Designing a nanobody against a bacterial arginine-tRNA ligase

The target is a bacterial arginine-tRNA ligase, possibly just one domain of it.

Target sequence: MLALVGDTAPYLQYAYSRIRSVFRRAGTAARPDAPVLLTEPAERALAIELLGFAAVVAEVEWSLEFHRLAGYLHRLATTFSAFYERCPVLRAPDELRESRLLLAELTARTLRHGLHLLGIRTVRRM

Starting nanobody, numbered sequentially along the chain: QVQLQESGGGLVQAGGSLRLSCAASGSVSSDDDMGWYRQAPGKQREFVAISLGERTFLAGSVKGRFTISRDNAKNTVYLQMNSLEPEDTAVYYCNVDVDQRVYWGQGTQVTVSA

Structure prediction before any mutation:
Amino acid sequence: MLALVGDTAPYLQYAYSRIRSVFRRAGTAARPDAPVLLTEPAERALAIELLGFAAVVAEVEWSLEFHRLAGYLHRLATTFSAFYERCPVLRAPDELRESRLLLAELTARTLRHGLHLLGIRTVRRM
Amino acid sequence: QVQLQESGGGLVQAGGSLRLSCAASGSVSSDDDMGWYRQAPGKQREFVAISLGERTFLAGSVKGRFTISRDNAKNTVYLQMNSLEPEDTAVYYCNVDVDQRVYWGQGTQVTVSA
């Protein structure tokens, strides 16, 4: 699959909207207690990226280098795109579908939170 | 399942305009992604513009110069490219994503001369 190169905010917003579209088709929310099943390398890579968010936020709080947060979110969105291309969500069998919906939900929450942090920074400068 | 027909490419001088169109055959809904990617020689294919639902997303490098629009009744997506620069030279690919089934057009060459 093509890597989306170059732009941070529109690509992140697209990634978020794409996940929202998956949930609209699903007609249900992710189950927070669903087991996590990492059957593909793309799933494992996504899970690892998701675990990195707290550390990146902590680093940026100290350094005030918000481009590092933008870079992390771009890597997360790129990792999610690889997962999206390799790992059908709604067509997956029951337990795997629940796991993949959970990974997608966590990605959406992380993207939204990260975008909010970048947007609050921009508004303060006005 | 989905076939794509692209048109509108060509040679144009810097500062000029082109309009790309891509018609999809088959079932495509407003919740399905339709958009444009491009690939310059020796570079990776990159996102240019995506239409999804009522939202549009444009790469920062083309924001303010390119516009994406969509006619859901005709399953057609358009890319209006204004203020073209030589760095916009690339093969432009139509892309459609229906529930993680990804379809690509054959590509149309856009060449912007100085």
């Amino acid at each position: 699959m093509l890597a989306l190169v170059g732009d941070t905010a529109p690509y992140l917003q697209y990634a978020y909207s794409r996940i929202r579209s998956v949930f609209r088709r699903a007609g249900t929310a992710a189950r927070p207690d669903a087991p996590v099943l990492l059957t593909e390398p793309a799933e494992r890579a996504l899970a690892i990226e998701l675990l990195g968010f707290a550390a990146v936020v902590a680093e940026v709080e100290w350094s005030l280098e918000f481009h590092r947060l933008a870079g992390y979110l771009h890597r997360l969105a790129t990792t999610f795109s690889a997962f999206y291309e390799r790992c059908p969500v709604l067509r997956a069998p029951d337990e795997l579908r629940e796991s993949r919906l959970l990974l997608a939900e966590l990605t959406a929450r992380t993207l939204r939170h990260g975008l909010h942090l970048l947007g609050i920074r921009t508004v303060r400068r006005m | 399942q989905v076939q794509l027909q692209e048109s509108g490419g060509g040679l144009v001088q810097a500062g000029g305009s082109l309009r790309l169109s891509c018609a999809a055959s088959g079932s495509v809904s407003s919740d399905d992604d339709m958009g444009w990617y491009r690939q310059a020689p020796g570079k990776q294919r990159e996102f240019v513009a995506i239409s999804l639902g009522e939202r549009t997303f444009l790469a920062g490098s083309v924001k303010g110069r390119f516009t994406i629009s969509r006619d859901n009744a005709k399953n057609t997506v358009y890319l209006q490219m204004n203020s073209l620069e030589p760095e916009d030279t690339a093969v432009y690919y139509c892309n459609v994503d229906v529930d993680q089934r990804v379809y690509w057009g054959q590509g149309t060459q856009v060449t912007v001369s100085a």

Every structure and binding outcome here is computed rather than measured.

Design 1. In CDR3, the binder's Q100 hydrogen-bonds to the target's backbone at Y84, C87 and V89, and rests against Y84 and P88. Does Q100W make a better or a worse binder? Result: A far worse one, by prediction, so the starting design stays. No reliable binding pose emerges. Tryptophan is probably too bulky here, and it cannot reproduce the amide's hydrogen bonds.

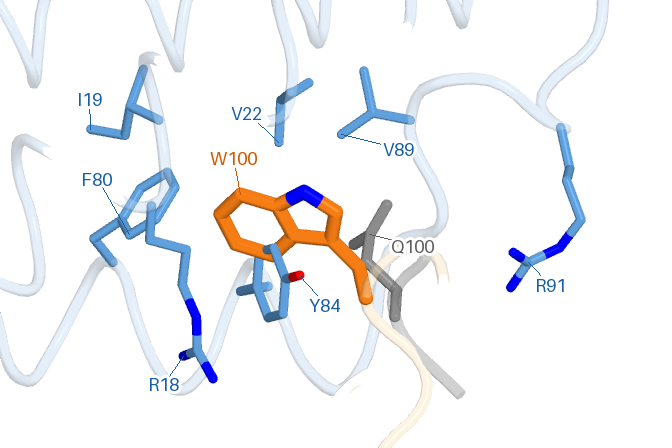
Q100W overlaid on the earlier pose near target Y84, V89 and R91, with the old side chain gray, the new one orange and target residues blue. Here and below, any dashes link polar atoms that lie close in one sampled model; the discussion ignores those that don't recur across predictions.

Design 2. The binder's L52, in CDR2, lies against target S17 and S21. Is the L52I variant better, worse or the same? Result: Predicted to be worse, and not kept. Isoleucine touches target Y14 and S17, while binder D33 loses its contacts with Y14 and R18. Branching closer to the backbone may disturb how the neighboring loops sit.

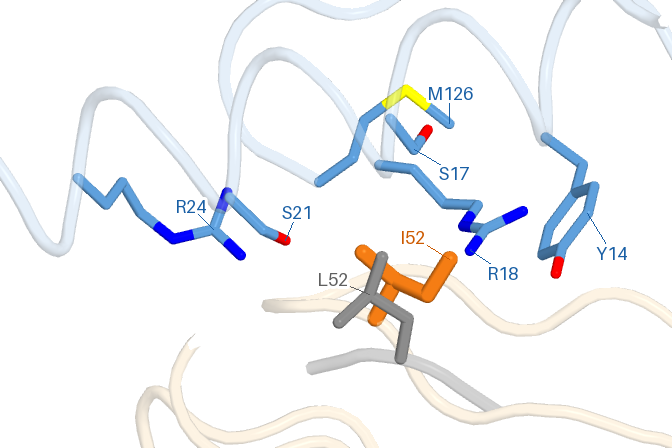
L52I with target Y14, S17, R18 and S21.

Design 3. Also in CDR2, F57 covers Q13, Y14 and S17 on a target helix. Is the effect of F57S on affinity positive, negative or null? Result: Strongly negative in the prediction, and we discard it. The model cannot place this binder with confidence. Serine presumably leaves bare the surface that the aromatic ring buried.

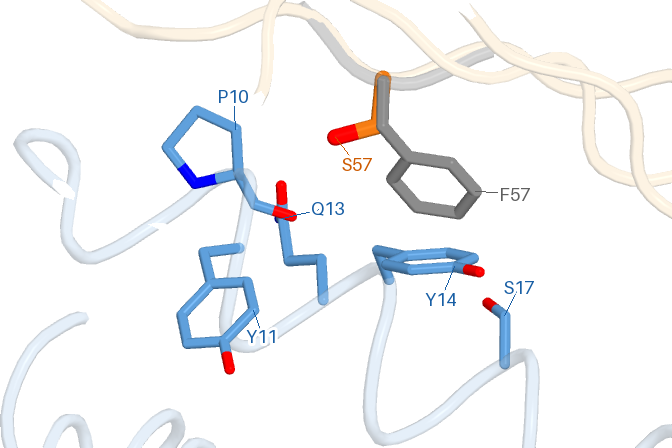
F57S overlaid on the earlier pose beside target Q13, Y14 and S17.

Design 4. Return to binder Q100 and its hydrogen bonds to the target backbone at Y84, C87 and V89. Would Q100I give a better or a worse binder? Result: A far worse one is predicted, with no dependable pose, so glutamine stays. Isoleucine is much smaller than tryptophan, which suggests that bulk is not the only problem: this site seems to need a polar tip.

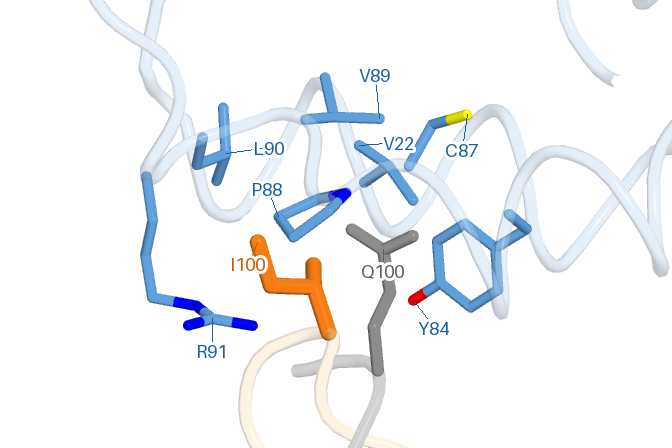
Q100I with target Y84, C87, P88 and V89.

Design 5. In CDR1, D33 packs against and hydrogen-bonds to target Y14, and forms a salt bridge with R18. Is D33P better, worse or the same? Result: Better by prediction, and it becomes the best design so far. Proline keeps only the packing on Y14, and binder D97 also loses its salt bridge to R18. The contacts do not explain the gain, though a stiffer loop might.

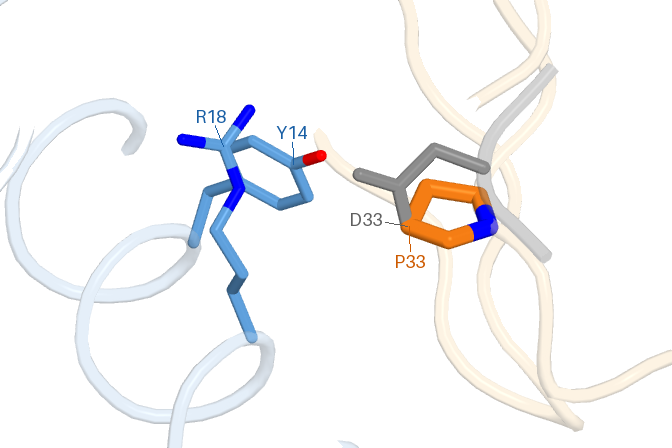
D33P beside target Y14 and R18.

Design 6. With P33 in place, binder Q100 still bonds to the target backbone at Y84, C87 and V89. What effect does Q100N have on affinity? Result: A negative one is predicted, and we leave it behind. Asparagine holds Y84 and V89 but misses C87 and no longer packs against P88. Elsewhere, binder D97 regains target R18, while binder D31 and D32 lose salt bridges to R24 and R25. The amide seems to suit the site, but needs glutamine's reach.

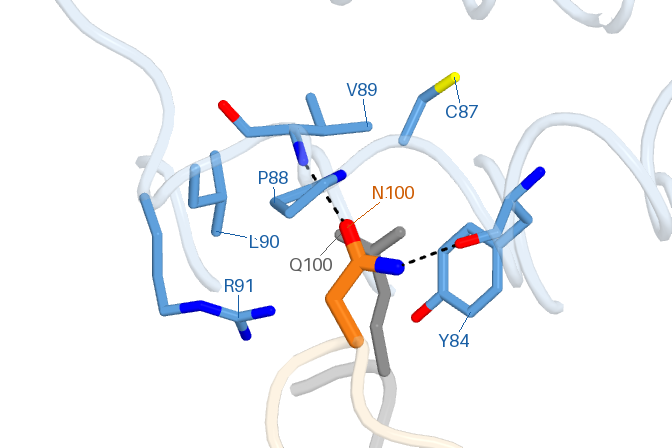
Q100N with target Y84, C87, P88 and V89.

Design 7. G53, in CDR2, has no stable contact with the target. Does G53L make a better or a worse binder? Result: A worse one, as modelled, so glycine remains. Leucine reaches target R20, S21 and R24, but the binder shifts and its P33 comes away from Y14. The new contacts probably come at the expense of the existing fit.

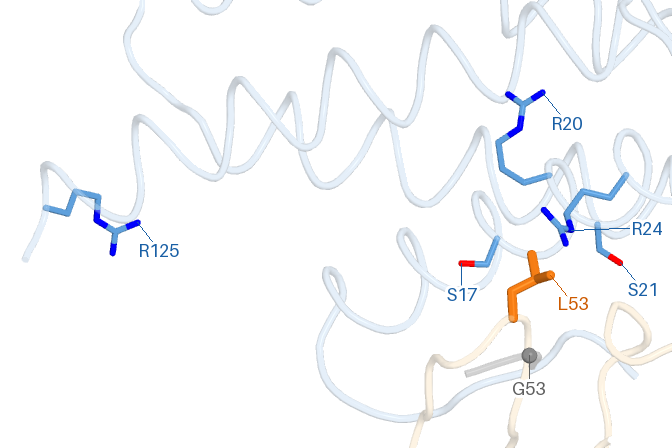
G53L near target R20, S21 and R24.

Design 8. In CDR3, D99 touches target R25 and holds R91 through a salt bridge and a backbone hydrogen bond. Is D99Y better, worse or the same? Result: Predicted to be worse, and dropped. Tyrosine keeps the R25 packing and the backbone bond, and binder D97 regains R18, but the R91 salt bridge is gone. A negative charge probably suits a position flanked by two arginines.

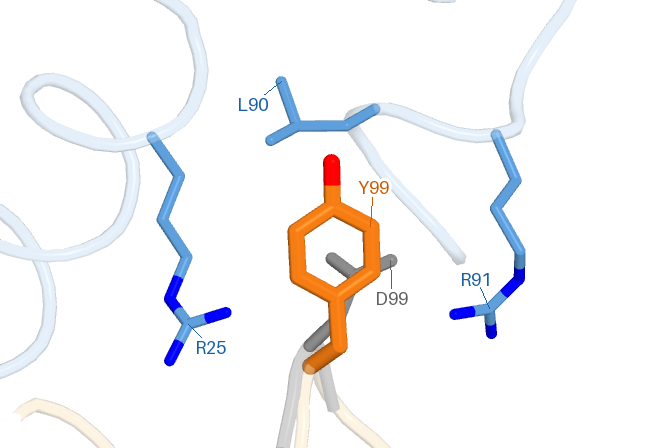
D99Y with target R25, L90 and R91.

Design 9. In the best design so far, binder L52 rests on target Y14 and S17. Is the effect of L52N positive, negative or null? Result: Negative for predicted affinity, so leucine stays. Asparagine only grazes target S17 and M126. It seems to give up leucine's packing without reaching a hydrogen-bond partner.

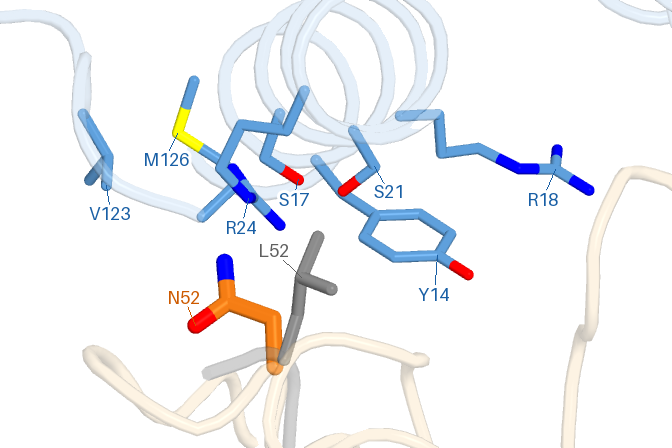
L52N with target Y14, S17, S21 and M126.

Design 10. Consider again binder D99, between target R25 and R91. Would D99G give a better or a worse binder? Result: The prediction is far worse, and aspartate is retained. The backbone bond to R91 survives, but both the salt bridge and the R25 packing vanish, despite gains elsewhere with target Y11 and R18. Losing packing as well as charge, perhaps with a looser loop, may explain why glycine fares worse than tyrosine.

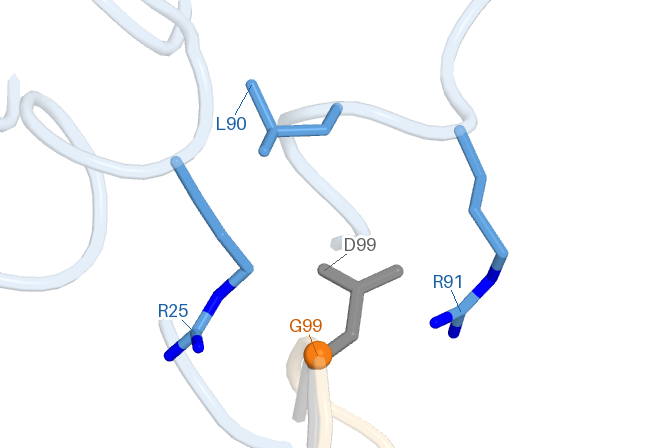
D99G with target R25, L90 and R91.

Design 11. Binder L52 still sits on target Y14 and S17. Is L52K better, worse or the same? Result: Predicted to be better, and the best design so far now carries P33 and K52. Lysine packs against S17 and hydrogen-bonds to both S17 and S21. Binder F47 picks up target Y11, and binder D97 and D99 gain salt bridges to R18 and R25. A long chain with a polar tip seems to suit the serines, enough to offset the like charge of nearby target R24.

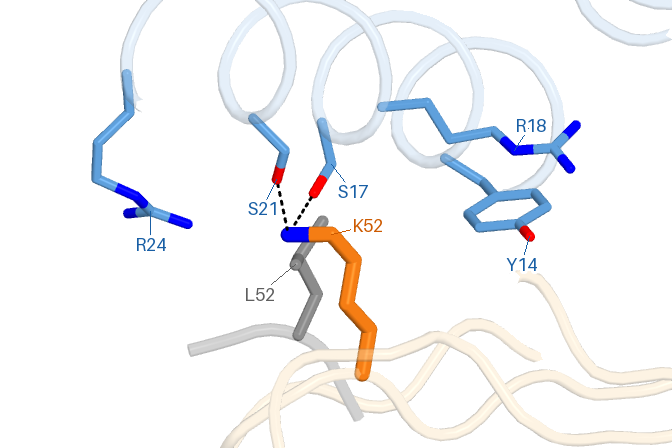
L52K with target Y14, S17, S21 and R24.

Design 12. In CDR3, D97 forms a salt bridge with target R18, and both hydrogen-bonds to and packs against Y84. What does D97Y do to affinity? Result: The computed effect is strongly negative, and the change is rejected. No trustworthy pose is found. Tyrosine removes the charge and probably crowds a tight site.

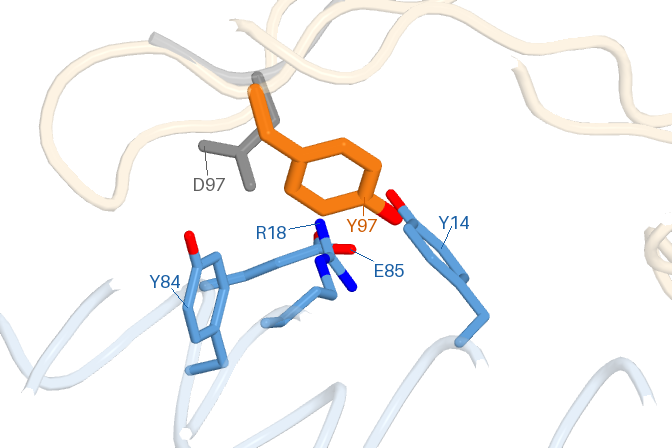
D97Y overlaid on the earlier pose near target R18, Y84 and E85.

Design 13. Further along CDR3, V102 lies against target Y84 and E85. Does V102N make a better or a worse binder? Result: A worse one is predicted, so valine stays. Asparagine leaves Y84 and only brushes E85. A nonpolar side chain probably sits better against the tyrosine ring.

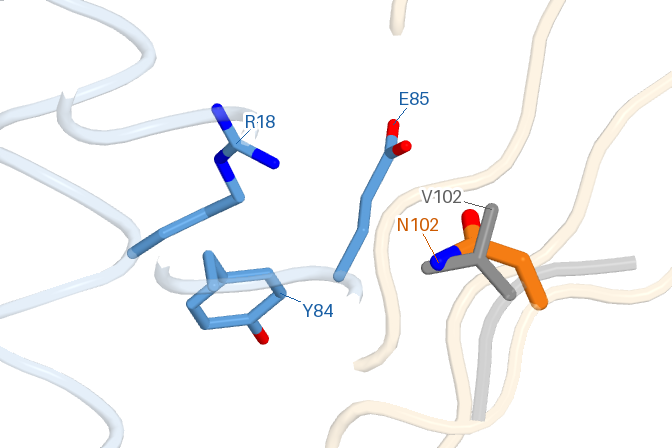
V102N with target R18, Y84 and E85.

Design 14. Stay with binder V102 and its packing on target Y84 and E85. Is V102W better, worse or the same? Result: Far worse in the prediction, and set aside. Tryptophan keeps both contacts and adds target R18, while binder R45 gains a salt bridge to E85. The added contacts do not account for the decline; the large ring may strain the fit.

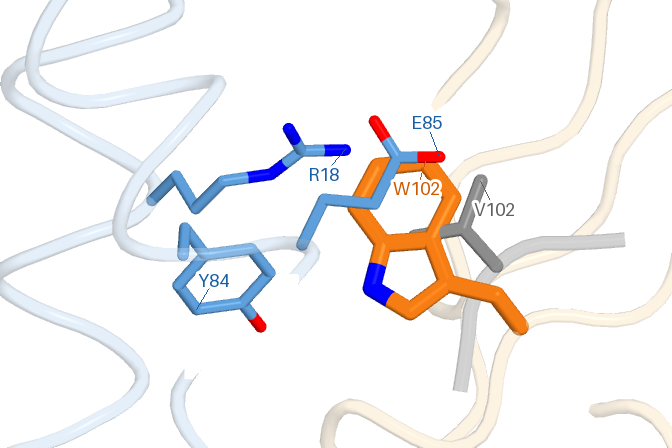
V102W with target R18, Y84 and E85.

Design 15. Binder D97 links target R18 and Y84. Is the effect of D97E positive, negative or null? Result: Strongly negative for predicted affinity, so aspartate remains. Glutamate makes the same salt bridge, hydrogen bond and packing, leaving the loss unexplained by contacts. Its extra carbon may be hard to accommodate, which would agree with the tyrosine result.

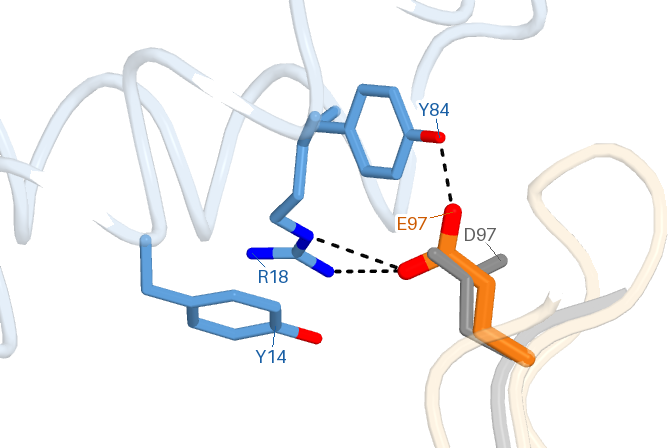
D97E with target Y14, R18 and Y84.

Design 16. Binder P33 packs against target Y14. With K52 present, does P33D, restoring the original residue, give a better or a worse binder? Result: A better one by prediction, and it becomes the best design so far. Aspartate adds a hydrogen bond to Y14, although binder K52 loses its bond to S17 and binder D99 its salt bridge to R91. Proline was favored alongside L52, so the preference here appears to depend on position 52. Aspartate may help balance the lysine's charge.

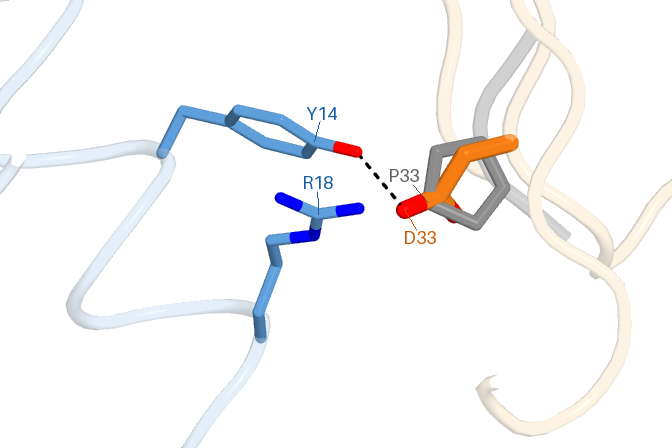
P33D beside target Y14 and R18.

Design 17. Binder K52 now rests on target Y14 and S17 and hydrogen-bonds to S21. Is K52M better, worse or the same? Result: Predicted to be worse, so lysine stays. Methionine keeps the packing but loses the S21 bond. Binder D99 regains its R91 salt bridge, but packing at target Y14 and R25 thins elsewhere, and binder G60 loses a backbone bond to target D7. Since methionine is similarly long, lysine's advantage probably lies in its charged, hydrogen-bonding tip.

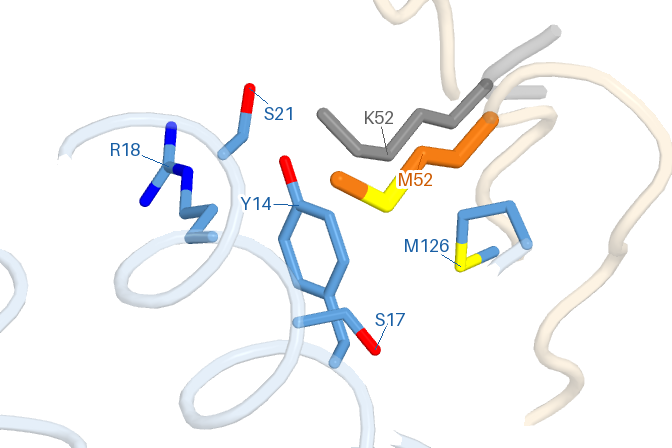
K52M with target Y14, S17 and S21.

The best overall is design 16. It differs from the start only by L52K, yet is predicted to bind far better, with a confidently modelled interface.

Final sequence: QVQLQESGGGLVQAGGSLRLSCAASGSVSSDDDMGWYRQAPGKQREFVAISKGERTFLAGSVKGRFTISRDNAKNTVYLQMNSLEPEDTAVYYCNVDVDQRVYWGQGTQVTVSA

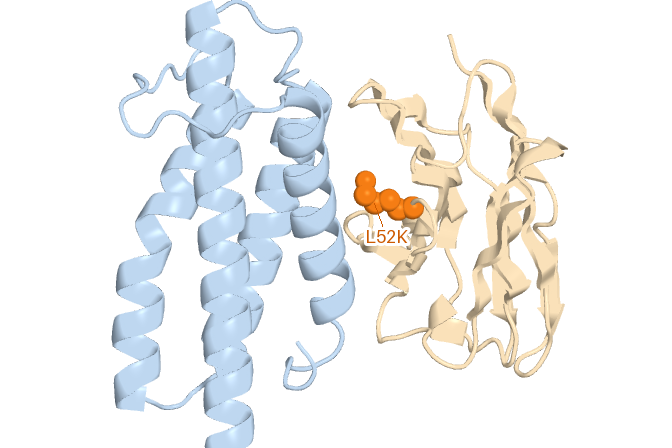
The final complex, with the target pale blue, the binder pale orange and the side chain that differs from the start as orange spheres.

What does this target want from a binder? Along the target helix bearing Y14, the predictions favor an aromatic ring at binder position 57 and a lysine at 52 that can reach target S21. With that lysine, aspartate is preferred to proline at 33. Binder F47 and I50 also pack against this helix, though neither was varied.

In CDR3, the predictions favor a short acid at 97 for target R18 and Y84, an acid at 99 near target R25 and R91, glutamine at 100 for the target backbone from Y84 to V89, and a compact nonpolar residue at 102. They argue against added bulk at 53, 97, 100 or 102, and against stripping the side chain from 57 or 99. Even close substitutes such as L52I, D97E and Q100N are predicted to weaken binding, so shape and reach appear to matter as much as chemical class.